# Side-chain chemistry at an antibody interface with YdaF

A surface that mixes hydrocarbon, polar groups and charge poses a chemical problem: a binder must cover the nonpolar parts while replacing the hydrogen bonds that the rest makes with water. The ribosomal N-acetyltransferase YdaF, from the Terrabacteria group, presented such a site, formed largely by helices and lysine-bearing loops. All structures and outcomes described here were predicted by modelling, and none was tested in the laboratory.

Target sequence: MKQILTNFSKNFVEKRGIKWGIELKGTDGIIGTIGFQEWFHEHKRAELSYALFPNYWGKGYATEAVSKVISYGFKELDLTRIGAIVFIENKASNKLLTNLGFKKEGILRDYMYQNDVSFDTNLYSLLSVKP

Starting antibody Fv: VH: EVQLVESGGGLVQPGGSLRLSCAASGFTSDTSQMHWVRQAPGKGLEWVAYIIPSIGKIDYADSVKGRFTISADTSKNTAYLQMNSLRAEDTAVYYCSRSKVEEENGIQRFYWGQGTLVTVSS VL: DIQMTQSPSSLSASVGDRVTITCRASQAIDDYLAWYQQKPGKAPKLLIYAADYLDSGVPSRFSGSGSGTDFTLTISSLQPEDFATYYCQSYLGGLTFGQGTKVEIK

Backbone model:
Amino acid sequence: MKQILTNFSKNFVEKRGIKWGIELKGTDGIIGTIGFQEWFHEHKRAELSYALFPNYWGKGYATEAVSKVISYGFKELDLTRIGAIVFIENKASNKLLTNLGFKKEGILRDYMYQNDVSFDTNLYSLLSVKP
Amino acid sequence: EVQLVESGGGLVQPGGSLRLSCAASGFTSDTSQMHWVRQAPGKGLEWVAYIIPSIGKIDYADSVKGRFTISADTSKNTAYLQMNSLRAEDTAVYYCSRSKVEEENGIQRFYWGQGTLVTVSS
Amino acid sequence: DIQMTQSPSSLSASVGDRVTITCRASQAIDDYLAWYQQKPGKAPKLLIYAADYLDSGVPSRFSGSGSGTDFTLTISSLQPEDFATYYCQSYLGGLTFGQGTKVEIK
Repeated sequence: MKQILTNFSKNFVEKRGIKWGIELKGTDGIIGTIGFQEWFHEHKRAELSYALFPNYWGKGYATEAVSKVISYGFKELDLTRIGAIVFIENKASNKLLTNLGFKKEGILRDYMYQNDVSFDTNLYSLLSVKP
Repeated sequence: EVQLVESGGGLVQPGGSLRLSCAASGFTSDTSQMHWVRQAPGKGLEWVAYIIPSIGKIDYADSVKGRFTISADTSKNTAYLQMNSLRAEDTAVYYCSRSKVEEENGIQRFYWGQGTLVTVSS
Repeated sequence: DIQMTQSPSSLSASVGDRVTITCRASQAIDDYLAWYQQKPGKAPKLLIYAADYLDSGVPSRFSGSGSGTDFTLTISSLQPEDFATYYCQSYLGGLTFGQGTKVEIK
């Protein structure tokens, strides 16, 4: 039972971001969010972010949503680079991005601050590449 | 349950063209990576190209850029390799390989077809 | 580009021997490493993926270890049907293969 994105809310180019709710086909209510942030229109790049509620993990829903948003970013938003920042310990997201062909470009030291602790993150990118 | 079947190989003259097909069954997602890998007689395995249809990502080995084109028809669960300007060094068994991801842990493994022989000879 | 260096290129061993094949990646590939067995005229057969996961139906005498750049395939007690060429493969990004290790049974 694969989910198809059914609900899009858009903040267009002037807002430096766009965000969607993720819903399962045939159910009411969102199961997570996904979108682009840090959208630099002139540089044709943006940063992917997403989150699902824990009950929906491990079922391919994030992969489906991320794949559709990537395709939209390259095709409709004319992006040439999609970036992502992931906590090193987030194995699920690191594998999801790698499985979709993102390249790990490095580690950003003390990039995120949570619960009085700084964390390193992986930096990923996916480039729009012509055949 | 998972099957990949290559077809379209054969004998062709240098400078000629062939189109290989890889028909798949037992896959339910178009987010997998589809690859072509070749093996020349007596040689090791050489990656050729991949496509991830769900996001439109394509890449090629330097040895085939500009001559080969990978594509997919997700409605038929089929990947293609259009090979143009063929050279003798393109002679090989061509395998398709397709990833499948275990959704609960994100671990990826690849399935392989039986291969199809391409011979480029005068 | 990730390059995979496999050693040895060939070896001879007796039935019952412990066999070890090593593979080194030119840069860290985490656990994105697979091992394959290939017999003449056949497609490669997956043995190990994610560095140490044994594929379904593969005998338990096969095992994988390592992470990052250094990886090992071990056959704990070599059997006659294990005569083959073995390849390591990185699947971080594109697919990159080692040169192969031919295992010959004495």

Residues are numbered sequentially along each chain. Every trial was made from, and compared with, the best design so far, termed the parent.

## Heavy-chain Lys57→Ser and light-chain Tyr32→Leu

Together, heavy-chain Lys57→Ser and light-chain Tyr32→Leu reduced predicted binding. The smaller side chains still lay against target Leu126 and Thr98, respectively, but the antibody shifted. It gained salt bridges to target Lys103 while losing packing on Thr63, Leu100 and Lys59, apparently a poor exchange. The parent was retained.

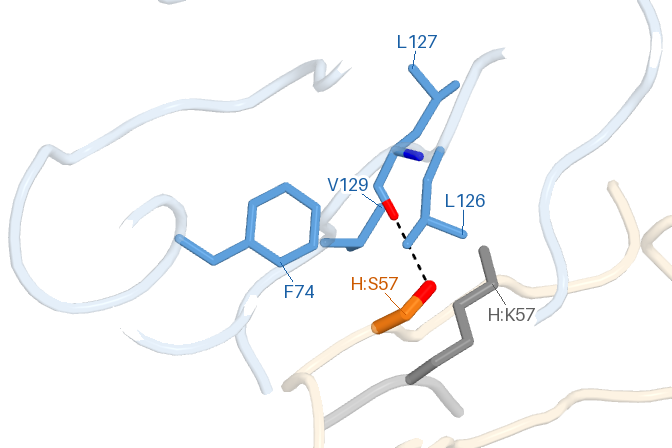
Heavy-chain Lys57→Ser near target Leu126 and Val129, with the old side chain gray, the new one orange and target residues blue. The close-ups each come from a single predicted structure, whose polar contacts are dashed; the discussion ignores those that don't recur across predictions.

## Heavy-chain Gln108→Thr

Heavy-chain Gln108→Thr was predicted to be severely damaging and was discarded. In CDR-H3, the glutamine had rested against target Asn99. Threonine, shorter and branched, may have lacked the reach, although the variant could not be placed reliably enough to tell.

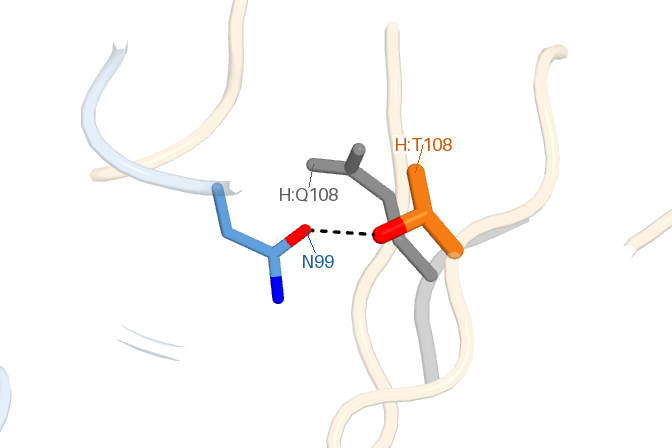
Heavy-chain Gln108→Thr beside target Asn99.

## Heavy-chain Glu103→Asp and light-chain Tyr32→Arg

Combining heavy-chain Glu103→Asp with light-chain Tyr32→Arg was expected to hurt greatly, and neither was kept. The glutamate had formed a salt bridge with target Lys2, and the tyrosine had covered Thr98. Aspartate shortens the acid's reach, while arginine brings positive charge near target Lys95. No dependable binding arrangement emerged, leaving both explanations open.

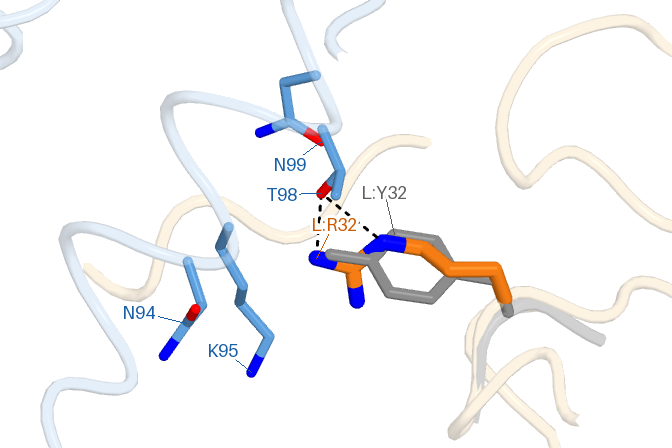
Light-chain Tyr32→Arg near target Lys95 and Thr98.

## Heavy-chain Glu103→Leu

The predicted effect of heavy-chain Glu103→Leu was negative. Leucine could reproduce neither the salt bridge to target Lys2 nor the hydrogen bond to the Gly60 backbone, and only grazed that loop. Neighbouring heavy-chain Glu104 also lost its backbone bond to target Gly58. This patch appeared to prefer a carboxylate to hydrocarbon, and glutamate stayed.

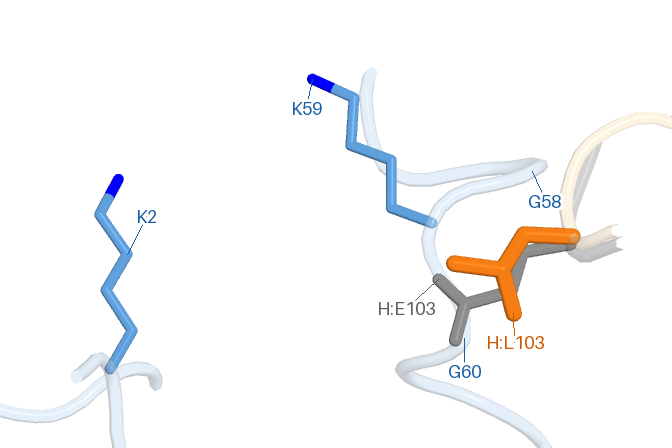
Heavy-chain Glu103→Leu beside target Lys2, Lys59 and Gly60.

## Heavy-chain Thr31→Ala

Heavy-chain Thr31→Ala left predicted binding essentially unchanged. In CDR-H1, threonine had packed against target Thr63, whereas alanine merely brushed Thr63, Ser67 and Leu100. The original packing therefore seemed to contribute little. Without a gain, the parent stood.

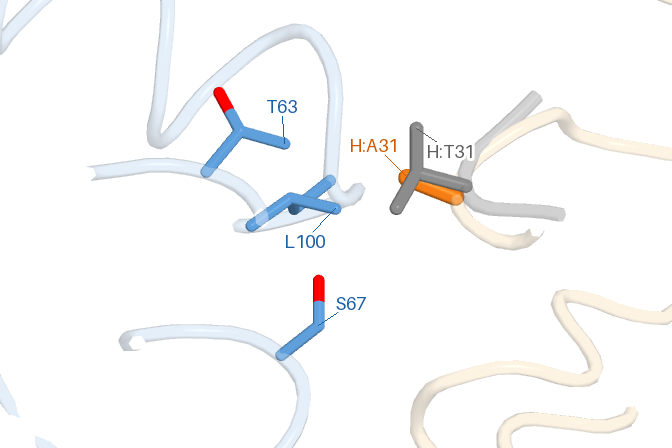
Heavy-chain Thr31→Ala near target Thr63, Ser67 and Leu100.

## Heavy-chain Gly106→Asn

Predicted binding improved with heavy-chain Gly106→Asn, which became the parent. Glycine had offered only a backbone hydrogen bond to target Asn99. Asparagine preserved it, packed against Lys95 and Leu96, and added a hydrogen bond to the Ala92 backbone. Its compact amide probably filled unused space while finding a polar partner.

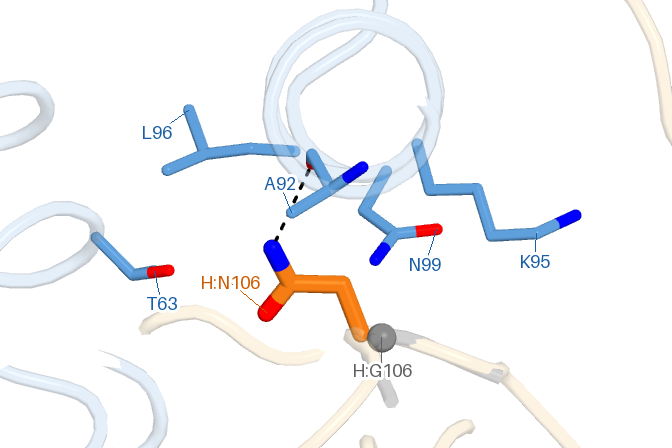
Heavy-chain Gly106→Asn among target Ala92, Lys95, Leu96 and Asn99.

## Heavy-chain Thr31→Ser and Met34→Asn

The heavy-chain pair Thr31→Ser and Met34→Asn was predicted to be advantageous and was carried forward. Position 31 exchanged packing on target Thr63 for a hydrogen bond to Ser67, and heavy-chain Gln108 gained one to Asn99. Position 34 made no persistent target contact before or after, but could have acted indirectly, so neither substitution could be credited alone.

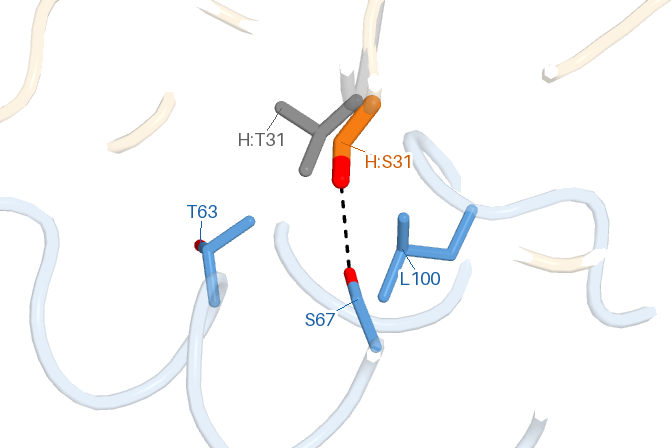
Heavy-chain Thr31→Ser near target Thr63 and Ser67.

## Heavy-chain Asn106→Gly

The heavy-chain reversion Asn106→Gly was expected to hurt. The backbone bond to target Asn99 survived, but the contacts with Ala92, Lys95 and Leu96 disappeared, as did a hydrogen bond that light-chain Tyr32 had by then formed with Thr98. This supported a direct role for the asparagine side chain, which was retained.

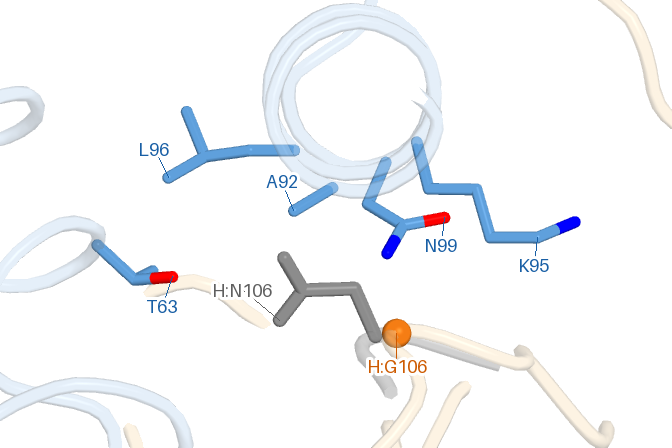
Heavy-chain Asn106→Gly near target Ala92, Lys95 and Leu96.

## Heavy-chain Ser31→Pro

Heavy-chain Ser31→Pro had a strongly negative predicted effect and was rejected. Proline packed on target Thr63 but could not hydrogen-bond to Ser67, and light-chain Tyr32 lost its bond to Thr98. Because alanine had been tolerated earlier, the missing hydroxyl seemed an incomplete explanation; proline's rigid ring may also have distorted CDR-H1.

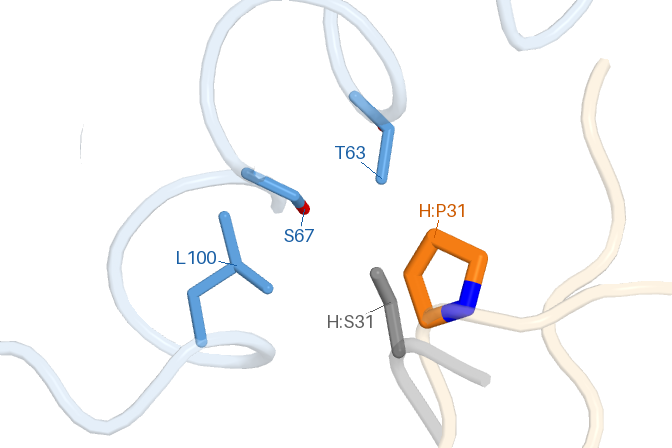
Heavy-chain Ser31→Pro beside target Thr63 and Ser67.

## Heavy-chain Ser99→Gly

For heavy-chain Ser99→Gly, the predicted effect was positive, and the variant became the parent. Neither residue touched the target consistently, so contacts did not explain the gain. Glycine at the base of CDR-H3 may have allowed the loop to settle more comfortably.

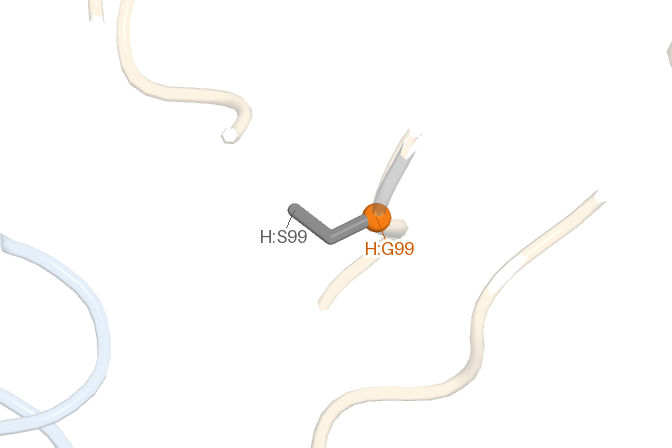
Heavy-chain Ser99→Gly, with no target residue close enough to be drawn.

## Heavy-chain Ser54→Asp and Ile55→Asp

Introducing heavy-chain Ser54→Asp and Ile55→Asp sharply reduced predicted binding, and both were dropped. In CDR-H2, the serine had skimmed target Ser67 and Ser71, while the isoleucine had packed against Ser67, Ile70 and Leu100. The variant's position on the target was uncertain, but burying adjacent carboxylates against this largely nonpolar patch would plausibly be costly.

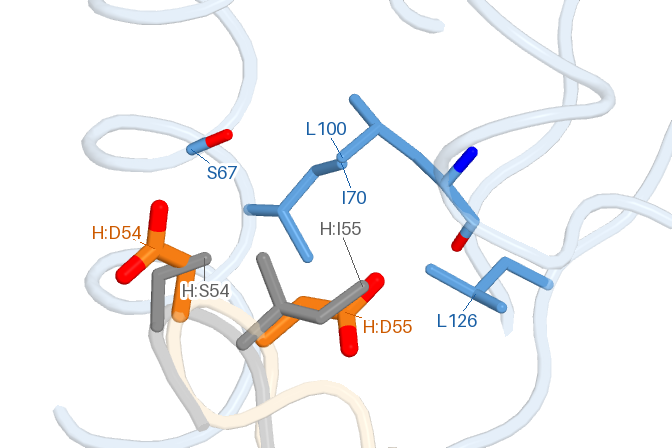
Heavy-chain Ser54→Asp and Ile55→Asp, laid onto the parent's pose, near target Ser67, Ile70 and Leu100.

## Heavy-chain Ser31→Gly and Glu103→Val

Heavy-chain Ser31→Gly with Glu103→Val was predicted to be damaging, leaving the parent in place. Glycine gave up the hydrogen bond to target Ser67. Valine packed along Gly58, Lys59 and Gly60 but forfeited the Lys2 salt bridge. Heavy-chain Asp30 also approached the like-charged target Glu64, and any of these changes could have contributed.

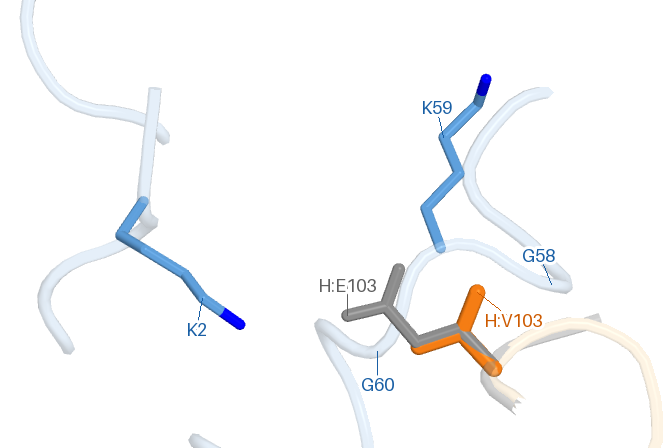
Heavy-chain Glu103→Val beside target Lys2, Gly58, Lys59 and Gly60.

## Heavy-chain Glu103→Gln and Ile107→Gln

Predicted binding was greatly reduced by heavy-chain Glu103→Gln and Ile107→Gln, and neither was adopted. Neutral Gln103 lost the salt bridge to target Lys2 and scarcely reached Gly58. Gln107 kept isoleucine's packing on Lys95 and added a hydrogen bond to it, yet heavy-chain Asn106 lost its contacts with Ala92, Lys95 and Leu96. The new bond apparently could not offset these losses.

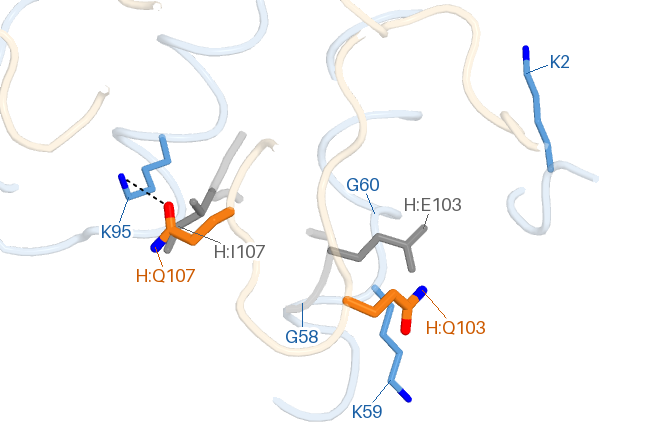
Heavy-chain Glu103→Gln and Ile107→Gln near target Lys2, Gly58 and Lys95.

## Heavy-chain Ile107→Gly

Heavy-chain Ile107→Gly was expected to hurt severely and was not kept. Packing on target Lys95 dwindled to a faint touch. Heavy-chain Glu103 also stopped packing on Lys59 and Gly60, and heavy-chain Asn106 lost its bond to Ala92. These wider losses suggested that isoleucine braced CDR-H3 as well as covering the lysine.

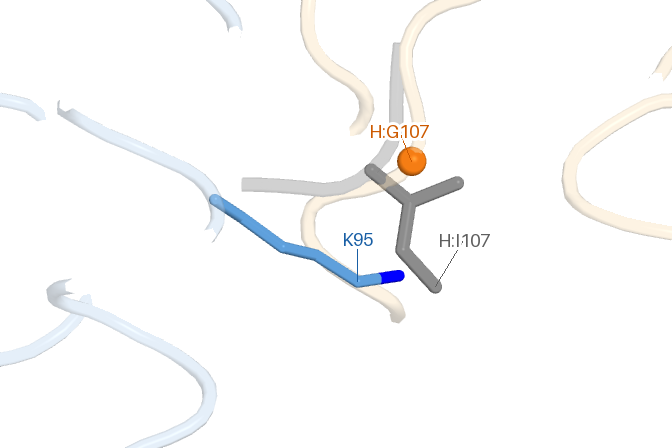
Heavy-chain Ile107→Gly beside target Lys95.

## The resulting design and the preferences of the site

The best design carried heavy-chain Thr31→Ser, Met34→Asn, Ser99→Gly and Gly106→Asn. Its interface was modelled with confidence, and predicted binding was greatly improved over the start.

Final sequence: VH: EVQLVESGGGLVQPGGSLRLSCAASGFTSDSSQNHWVRQAPGKGLEWVAYIIPSIGKIDYADSVKGRFTISADTSKNTAYLQMNSLRAEDTAVYYCSRGKVEEENNIQRFYWGQGTLVTVSS VL: DIQMTQSPSSLSASVGDRVTITCRASQAIDDYLAWYQQKPGKAPKLLIYAADYLDSGVPSRFSGSGSGTDFTLTISSLQPEDFATYYCQSYLGGLTFGQGTKVEIK

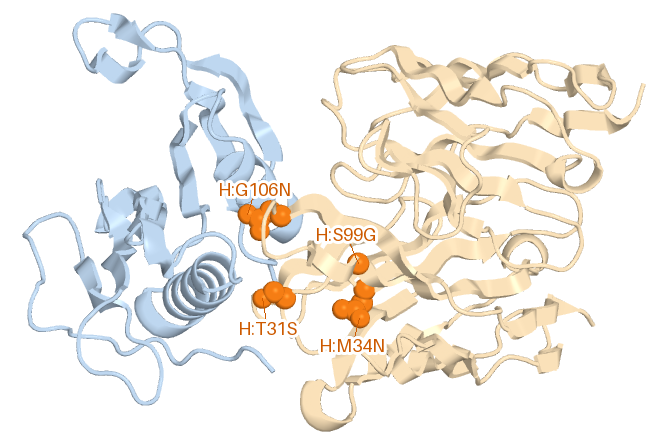
The final complex, with the target pale blue, the binder pale orange and side chains that differ from the start as orange spheres.

The predictions favored an interface centred on CDR-H3. In the heavy chain, this meant a long acid at 103 for target Lys2, a compact amide at 106 for the Ala92 backbone, a bulky hydrophobe at 107 against Lys95, and glutamine at 108 against Asn99. Glycine was preferred at heavy-chain 99, as was Ser31, facing target Ser67, in combination with Asn34.

Around this core, heavy-chain Ile52 and Ile55 covered the nonpolar patch at target Leu100, Lys57 lay on Leu126, and Gln33 bonded to the Asn99 backbone. Light-chain Asp31 paired with target Lys95, and light-chain Tyr32 engaged Thr98. These positions were never varied alone, so their individual importance remained uncertain.

In the heavy chain, the predictions argued against removing the charge at 103, trimming the side chains at 106 to 108, placing proline at 31, or putting paired acids at 54 and 55.